# Substitutions in a minibinder against a Chitinophagaceae ester cyclase

The target is an ester cyclase from Chitinophagaceae.

Target sequence: MRSLPKVYLLSLLMAPGILHAQSTTNSNKKEIVMNTTQQNKEVVRQLFEQGLNKRNLDLAKELVSDEFTGVQGKKGGAAFVEPVLPLIKAFPDIQWNVVDLIGEGDKVVFHWKWQGTQSDTWITLPASGKTITNEGMGIMTVKEGKVISAQVLTDRLGFLQAMEVLPADVNVLYNRKAQMQH

Starting binder sequence: SIIEELLRFIKRLYAAMAFFRDNPFGGNNDEDFLNYIIKAFEMLKELIEEVKEESGDDDDGSEELEEVIELFEDLEELLEEVIEEQRRRRR

Predicted structure:
């Protein structure tokens, strides 16, 4: 059949105005720009929910930049994950419940609560069977799909008091000292 | 015994200090917590010195008191690391 060569069917572009209108009105660039903050929030959500909560520590390390600096000058995903490991060991059922995420630019503000039962040794303290809750807030900087820095505030004193590690009032030690002097 | 109480307290304080040093997450009252830790450490130090003076006899050979002293020296090193880490976090 010779009515229409296949070359004409492939080269039958829309009318120039229709093609220009379709090409110029397609907002894929706008959609990508509007989703950048959501992408950063998803990195942080995945770090807690798919990484730490699922014990997928390889994923958690991947979501953290090699430029991340942790405690004692350690770097990378290991610097973020390794300090959490004693907590996961002592509280094997721990889950970080992400309460809220707020993104702006390269910053993500997060709020989580966790609960767990101490069913294994924590540092020097044997399993207590205590159920502990805690809360944290902070801000992470995300670049190129990876966390490059984090500042986190937690109720550290409340945790240690709930674990009965330190007295709520340092005067307990002072009172013991006074008792020895009598 | 006071020595057993000292051992238990040293182990608890050690856990708290190690957690502070190694936890990349700060607390909303970290400065107050650190001040409590330092005060508890200083009072413990004074109490240990009093127990040592009451022993008085280096030939006593109390293995329990030697363990307290050794663990307290470990705790002192850890406190220095905690203070250094707090400085680093504030920079």
């Amino acid at each position: 059949m010779r009515s229409l060569p296949k070359v004409y069917l492939l080269s039958l572009l829309m009318a120039p105005g229709i093609l220009h209108a379709q090409s110029t009105t397609n907002s894929n660039k706008k959609e990508i720009v509007m989703n950048t903050t959501q992408q950063n929030k998803e990195v942080v959500r995945q770090l807690f929910e798919q990484g730490l909560n699922k014990r997928n520590l390889d994923l958690a390390k991947e979501l953290v930049s090699d430029e991340f600096t942790g405690v004692q000058g350690k770097k990378g995903g290991a610097a973020f994950v390794e300090p959490v490991l004693p907590l996961i060991k002592a509280f094997p059922d721990i889950q970080w419940n992400v309460v809220d995420l707020i993104g702006e630019g390269d910053k993500v503000v997060f709020h989580w609560k966790w609960q767990g039962t101490q069913s294994d040794t924590w540092i020097t303290l044997p399993a207590s069977g205590k159920t502990i809750t805690n809360e944290g807030m902070g801000i992470m900087t995300v670049k190129e799909g990876k966390v490059i820095s984090a500042q986190v505030l937690t109720d550290r004193l409340g945790f240690l008091q709930a674990m009965e590690v330190l007295p709520a009032d340092v005067n307990v030690l002072y009172n013991r000292k006074a008792q020895m002097q009598h | 015994s006071i020595i057993e109480e000292l051992l238990r307290f040293i182990k608890r304080l050690y856990a708290a200090m190690a957690f502070f040093r190694d936890n990349p997450f700060g607390g909303n009252n970290d400065e107050d917590f650190l001040n409590y830790i330092i005060k508890a450490f200083e009072m413990l130090k004074e109490l240990i010195e009093e127990v040592k003076e009451e022993s008085g006899d280096d030939d006593d050979g109390s293995e329990e008191l030697e363990e307290v002293i050794e663990l307290f020296e470990d705790l002192e090193e850890l406190l220095e690391e905690v203070i250094e880490e707090q400085r680093r976090r504030r920079r």

Every structure and outcome here is a computed prediction, and none has been tested in the laboratory.

## F19V, F25Y, V51A and E54A

Q: In the starting binder, our template, Phe19 lies against target Trp122, Arg156 and Phe159, and Phe25 against target Phe80, Val84 and Val152. Val51 and Glu54 graze target Met180. What do F19V, F25Y, V51A and E54A do together?

A: They are predicted to weaken binding, so the template stays. The candidate has no reliable placement on the target. Removing the ring at 19 may cost hydrophobic contact, but no substitution is isolated.

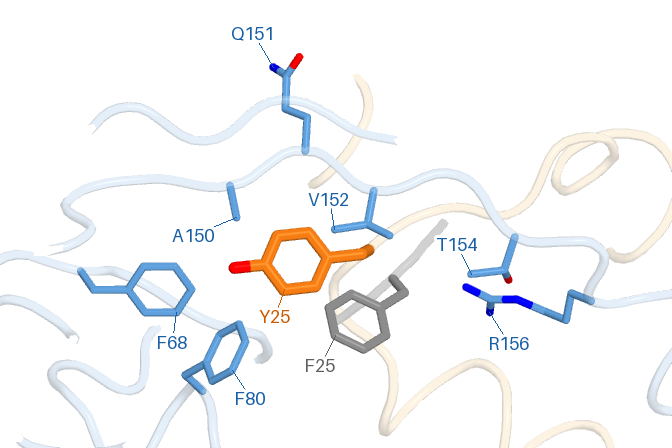
F25Y laid onto the template's pose near target Phe80, Val152 and Arg156, with the old side chain gray, the new one orange and target residues blue. Dashes in these pictures mark polar contacts in a single prediction; the description keeps to bonds found in a majority of the models.

## K11Q, F25E, G26Y and M43Y

Q: Lys11 makes a backbone hydrogen bond with target Thr124, and Gly26 pairs with the backbone of target Val152 and Thr154. Phe25 has hydrophobic neighbors, as does Met43 in target Val170, Leu173 and Tyr174. What follows from K11Q, F25E, G26Y and M43Y?

A: Predicted binding weakens, and the candidate is dropped. Its position is again uncertain. Putting a charge into the nonpolar site at 25 is one plausible cause.

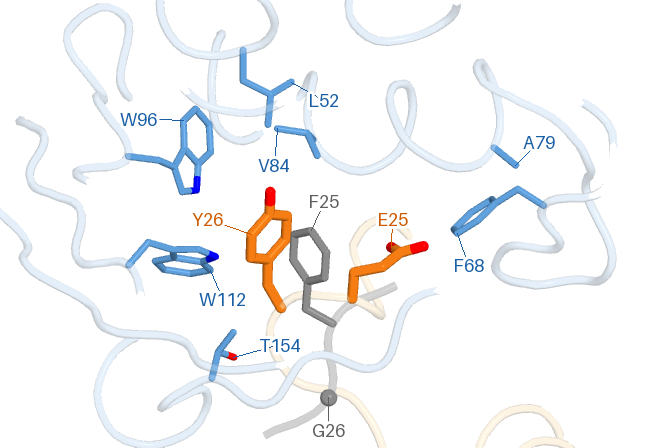
F25E and G26Y laid onto the template's pose near target Val84, Trp96 and Thr154.

## A18S

Q: Ala18, in the binder's first helix, touches target Ile123. Does A18S matter?

A: Predicted binding is about the same, and the template keeps alanine. Serine also touches Ile123, suggesting that either small side chain fits.

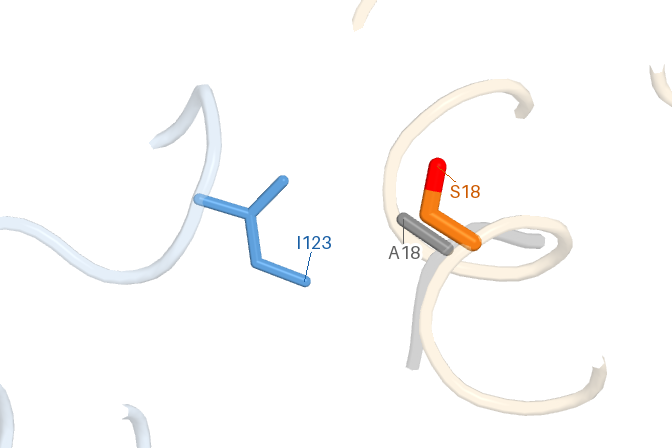
A18S beside target Ile123.

## Y14R, A15S and M43L

Q: Tyr14 rests on target Thr124, Ala15 on target Trp122, Ile123 and Leu125, and Met43 on target Val170, Leu173 and Tyr174. How do Y14R, A15S and M43L fare?

A: They leave predicted binding essentially level and are not kept. Arg14 finds no lasting partner, Ser15 hydrogen-bonds to Thr124, and Leu43 retains Leu173 and Tyr174. Binder Lys11 loses its bond to Thr124, so gains and losses may cancel.

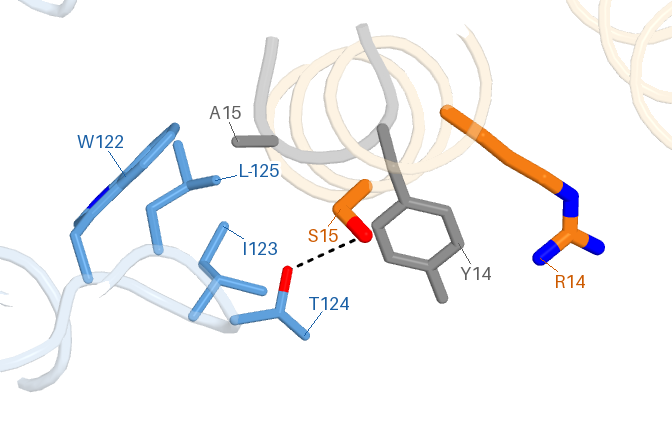
A15S and Y14R beside target Trp122, Ile123, Thr124 and Leu125.

## D22N and F25Y

Q: In the binder's loop, Asp22 brushes target Val71, Gln72 and Pro83. Phe25 contacts target Phe80, Val84 and Val152, with a backbone hydrogen bond to Arg156. What about D22N with F25Y?

A: There is little predicted change, and the template stands. Asn22 remains peripheral. Tyr25 keeps Phe80 and Val152 and makes a backbone hydrogen bond with target Thr154, so the hydroxyl seems tolerated in this setting.

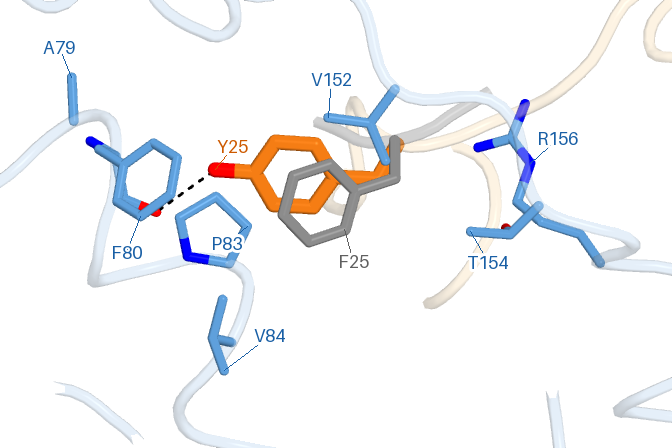
F25Y among target Phe80, Val84, Val152 and Thr154.

## F9S, Y14H and D30W

Q: Phe9 meets target Pro167 and Leu173, Tyr14 meets target Thr124, and Asp30 forms a salt bridge with target Arg156. What happens with F9S, Y14H and D30W?

A: The set is predicted to weaken binding and is discarded. No dependable arrangement emerges. Tryptophan cannot supply the salt bridge and serine offers little nonpolar surface, either of which could contribute.

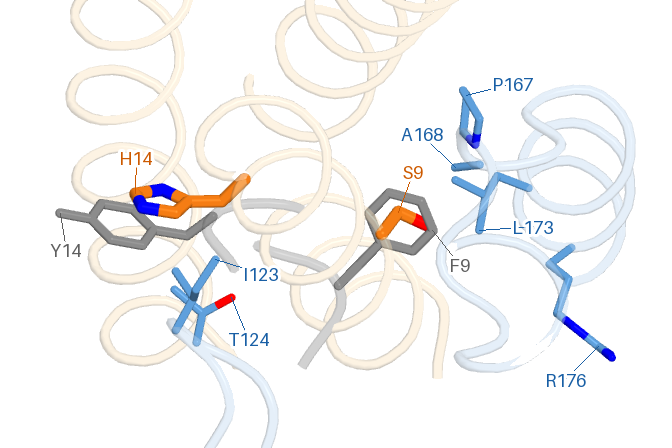
F9S and Y14H with target Thr124, Pro167 and Leu173.

## F19Y

Q: Phe19, late in the first helix, sits against target Trp122, Arg156 and Phe159. What does adding a hydroxyl through F19Y do?

A: It is predicted to strengthen binding, and this candidate becomes the template. Tyr19 keeps those partners and adds target Leu160, while binder Pro24 gains a backbone hydrogen bond with Arg156. A ring with a polar tip may suit a site that mixes aromatic and charged groups, though no bond from the hydroxyl itself appears.

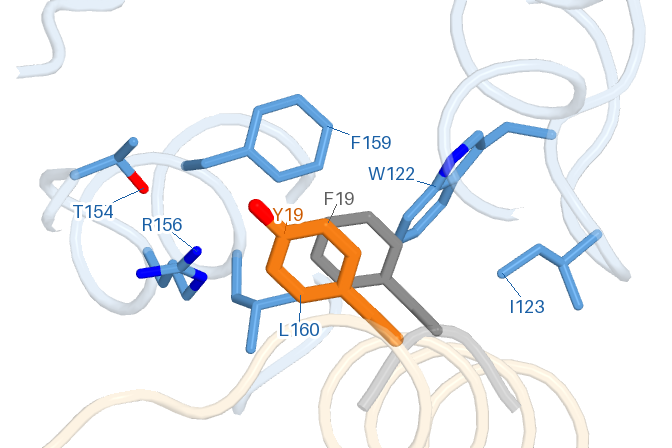
F19Y among target Trp122, Arg156, Phe159 and Leu160.

## N23P and Y36K

Q: Loop residue Asn23 contacts target Arg156, including a backbone hydrogen bond. Tyr36, in the second helix, leans on target Val170. Where do N23P and Y36K lead?

A: Predicted binding strengthens, and both enter the template. Pro23 touches target Val71 and Arg156, while Lys36 only skims target Pro167. Binder Pro24 now reaches target Val84 and Leu87, and binder Phe25 reaches target Phe48. Proline may hold the loop in a shape that seats it deeper, though the pair is not separated.

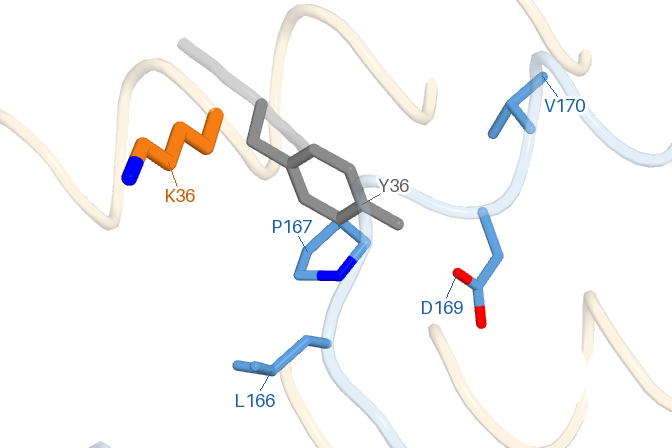
Y36K near target Pro167, Asp169 and Val170.

## F9L, R12L and G27Q

Q: Phe9 contacts target Val170 and Leu173. Arg12 hydrogen-bonds to the backbone of target Glu164 and touches Val165. Gly27 grazes target Gln151, Val152 and Arg156. What comes of F9L, R12L and G27Q?

A: Weaker binding is predicted, so none is kept. Leu9 retains Leu173, and Gln27 makes only glancing contacts. Leu12 meets target Leu125 and Val165, but its side chain cannot donate a hydrogen bond, which may explain the loss.

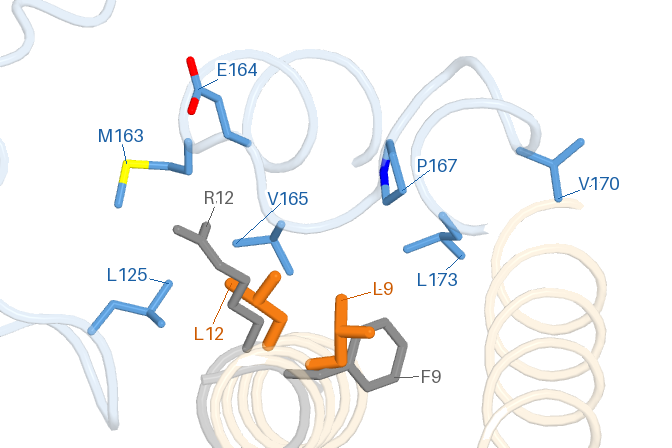
R12L and F9L with target Leu125, Glu164, Val165 and Leu173.

## I2V, R12K and G26P

Q: Ile2 touches target Lys177 and Met180, Arg12 bonds to the backbone of target Glu164, and Gly26 makes a backbone hydrogen bond with target Arg156. How do I2V, R12K and G26P compare?

A: Together they are predicted to strengthen binding, giving a new template. Val2 hardly reaches Met180, and Lys12 preserves the Glu164 bond. Pro26 rests on target Ala150 and pairs backbone to backbone with target Val152. A stiffer loop could help, but the credit cannot be divided.

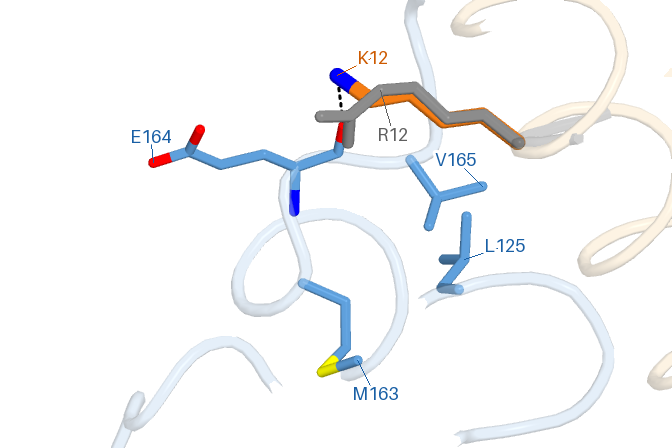
R12K beside target Leu125, Glu164 and Val165.

## V2F, Y19M and L47I

Q: Val2 skims target Met180, Tyr19 lies against target Trp122, Arg156, Phe159 and Leu160, and Leu47 touches target Lys177. What is the effect of V2F, Y19M and L47I?

A: Predicted binding weakens sharply, and the template stays. Phe2 meets target Arg176, while Met19 and Ile47 keep their predecessors' partners. However, binder Lys11 and Lys12 lose their hydrogen bonds to target Thr124 and Glu164. Perhaps flexible methionine positions the first helix less well than a ring, although the other substitutions could be responsible.

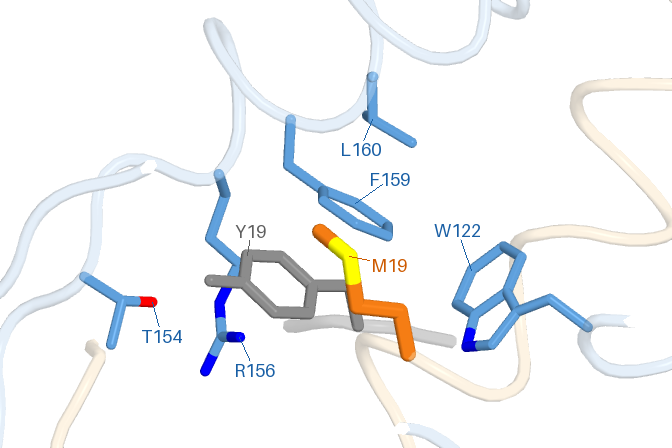
Y19M among target Trp122, Arg156, Phe159 and Leu160.

## L13I, A15M, P24E and N28D

Q: Leu13 grazes target Leu166, and Ala15 nestles against target Trp122, Ile123 and Leu125. Pro24 contacts target Val84 and Leu87, and Asn28 target Leu153. What do L13I, A15M, P24E and N28D bring?

A: They are predicted to weaken binding and are set aside. Asp28 gains a salt bridge with target Arg156, but Glu24 puts a charge beside Val84 and Leu87, and Ile13 has no stable contact. Met15 shifts to target Leu125 and Val165, while binder Lys11 and Tyr14 release target Thr124. Bulk at 15 may push the helix away.

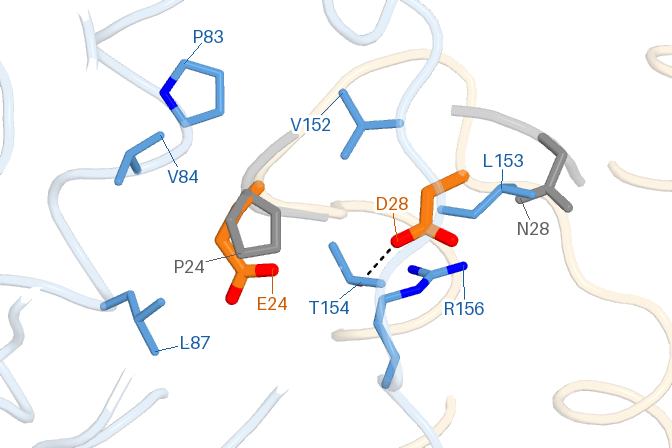
N28D and P24E with target Val84, Leu87, Thr154 and Arg156.

## F9Y, F25Y, N28D and L47M

Q: Phe25 now occupies a pocket of target Phe48, Leu52, Phe80, Val84, Trp96, Trp112 and Val152. Phe9, Asn28 and Leu47 touch target Val170, Leu153 and Lys177, respectively. What about F9Y, F25Y, N28D and L47M?

A: A large weakening is predicted, and the template is unchanged. Tyr9 and Met47 meet target Leu173, and Asp28 meets target Arg156. Tyr25 hydrogen-bonds to the Phe80 backbone and loses the deeper pocket contacts. The hydroxyl tolerated earlier may be costly once the ring can sit deeply, though it is not tested alone.

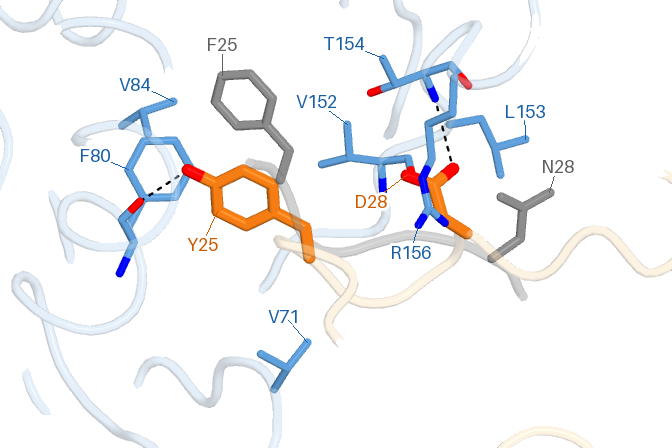
F25Y and N28D with target Phe80, Val84, Val152 and Arg156.

## A16G

Q: Ala16, in the first helix, touches target Leu166. Does removing its methyl group with A16G matter?

A: Predicted binding hardly moves, and alanine stays. Gly16 only brushes target Val165, suggesting that the methyl contributes little.

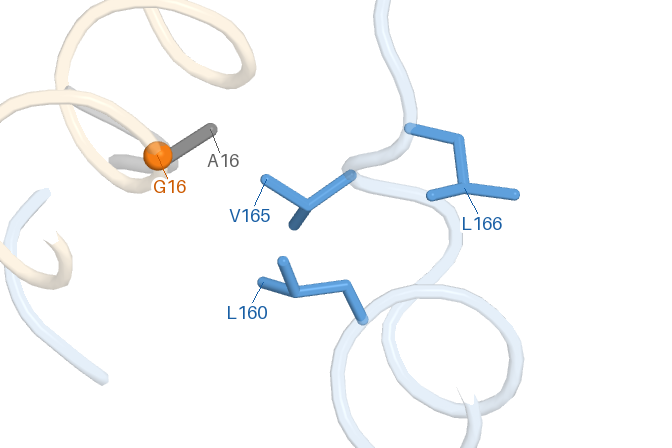
A16G near target Leu160, Val165 and Leu166.

## K12L

Q: Lys12 hydrogen-bonds to the backbone of target Glu164 and lies along Val165. What does K12L do alone?

A: It is predicted to weaken binding, so lysine remains. Leu12 loses the bond and merely grazes target Leu125 and Glu164. This position appears to need the long reach and hydrogen-bond donor that arginine and lysine share.

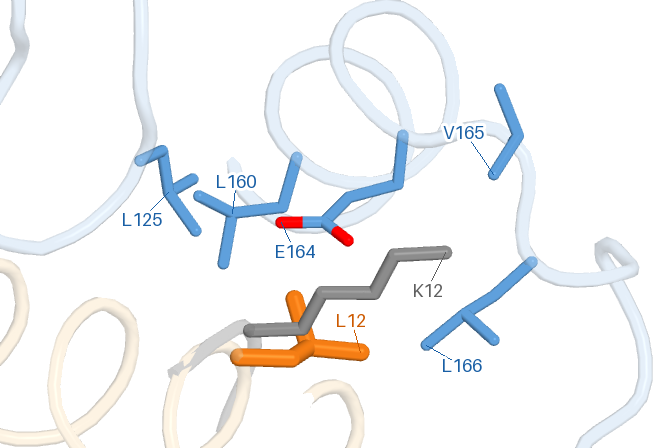
K12L near target Leu125, Glu164 and Val165.

## P24F

Q: Pro24 sits against target Val84 and Leu87. How does the larger hydrophobic side chain of P24F fare?

A: Predicted binding becomes much weaker, and proline is retained. Phe24 contacts target Phe68, Phe80 and Pro83 instead, and binder Phe25 loses target Phe48 and Leu52. The new ring probably disturbs the loop and pulls its neighbor from the depths of the pocket.

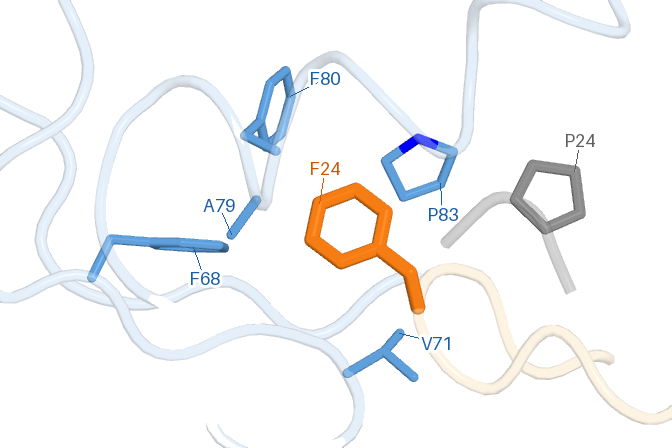
P24F near target Phe68, Phe80 and Pro83, with the old binder laid onto the new pose.

## K12L and K39I

Q: Lys12 engages target Glu164 and Val165, while Lys39, in the second helix, has no persistent target partner. What happens when K12L joins K39I?

A: The pair is predicted to weaken binding greatly and is dropped. Leu12 again loses the Glu164 bond, Ile39 finds no partner, and binder Ala15 leaves target Ile123. These contacts do not clearly explain why the loss exceeds that of K12L alone.

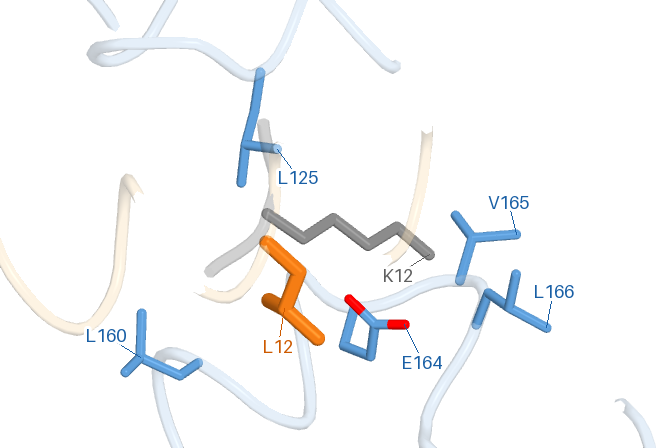
K12L beside target Leu125, Glu164 and Val165.

## F9L, G27Q, F33L and K39I

Q: Phe9 touches target Val170, Gly27 skims target Gln151, Val152 and Arg156, Phe33 rests on target Leu160, and Lys39 has no lasting contact. What results from F9L, G27Q, F33L and K39I?

A: This combination is predicted to strengthen binding and becomes the template. The binder shifts, leaving Leu9 without a steady partner. Gln27 hydrogen-bonds to target Thr154 and Arg156, Leu33 meets target Arg156, Leu157 and Leu160, and Ile39 reaches target Leu173, Tyr174 and Lys177. F9L, G27Q and K39I all appeared in weaker candidates that had leucine at 12, so their value may depend on the Glu164 bond and the new placement.

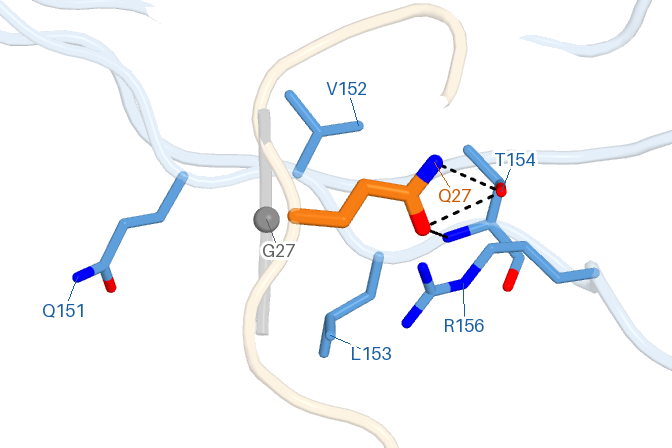
G27Q beside target Val152, Thr154 and Arg156.

## What this target wants from a binder

The last template is the best design, with a confidently modelled interface and far stronger predicted binding than the start. It carries I2V, F9L, R12K, F19Y, N23P, G26P, G27Q, F33L, Y36K and K39I.

Final binder sequence: SVIEELLRLIKKLYAAMAYFRDPPFPQNNDEDLLNKIIIAFEMLKELIEEVKEESGDDDDGSEELEEVIELFEDLEELLEEVIEEQRRRRR

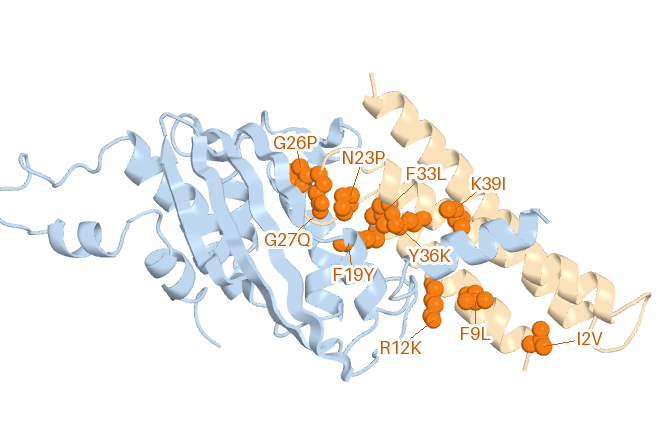
The final complex, with the target pale blue, the binder pale orange and side chains that differ from the start as orange spheres.

In the binder's loop, the predictions favor Phe25 seated in the target's aromatic pocket, with prolines at 23, 24 and 26. Polar partners suit target Thr154 and Arg156, as in the hydrogen bonds of binder Gln27 and the salt bridge of binder Asp30.

On the first helix, they favor tyrosine at 19, small residues at 15 and 18 against the target loop around Ile123, and a long donor at 12 for the backbone of target Glu164. On the second, the best design places aliphatic Leu33 and Ile39 against the target's helices, though neither is tested alone.

The clearest things to avoid are leucine at 12 and phenylalanine at 24, each predicted to weaken binding by itself. Combined substitutions also caution against losing the ring at 19, adding bulk at 15, or placing a charge or a deeply buried hydroxyl at 25.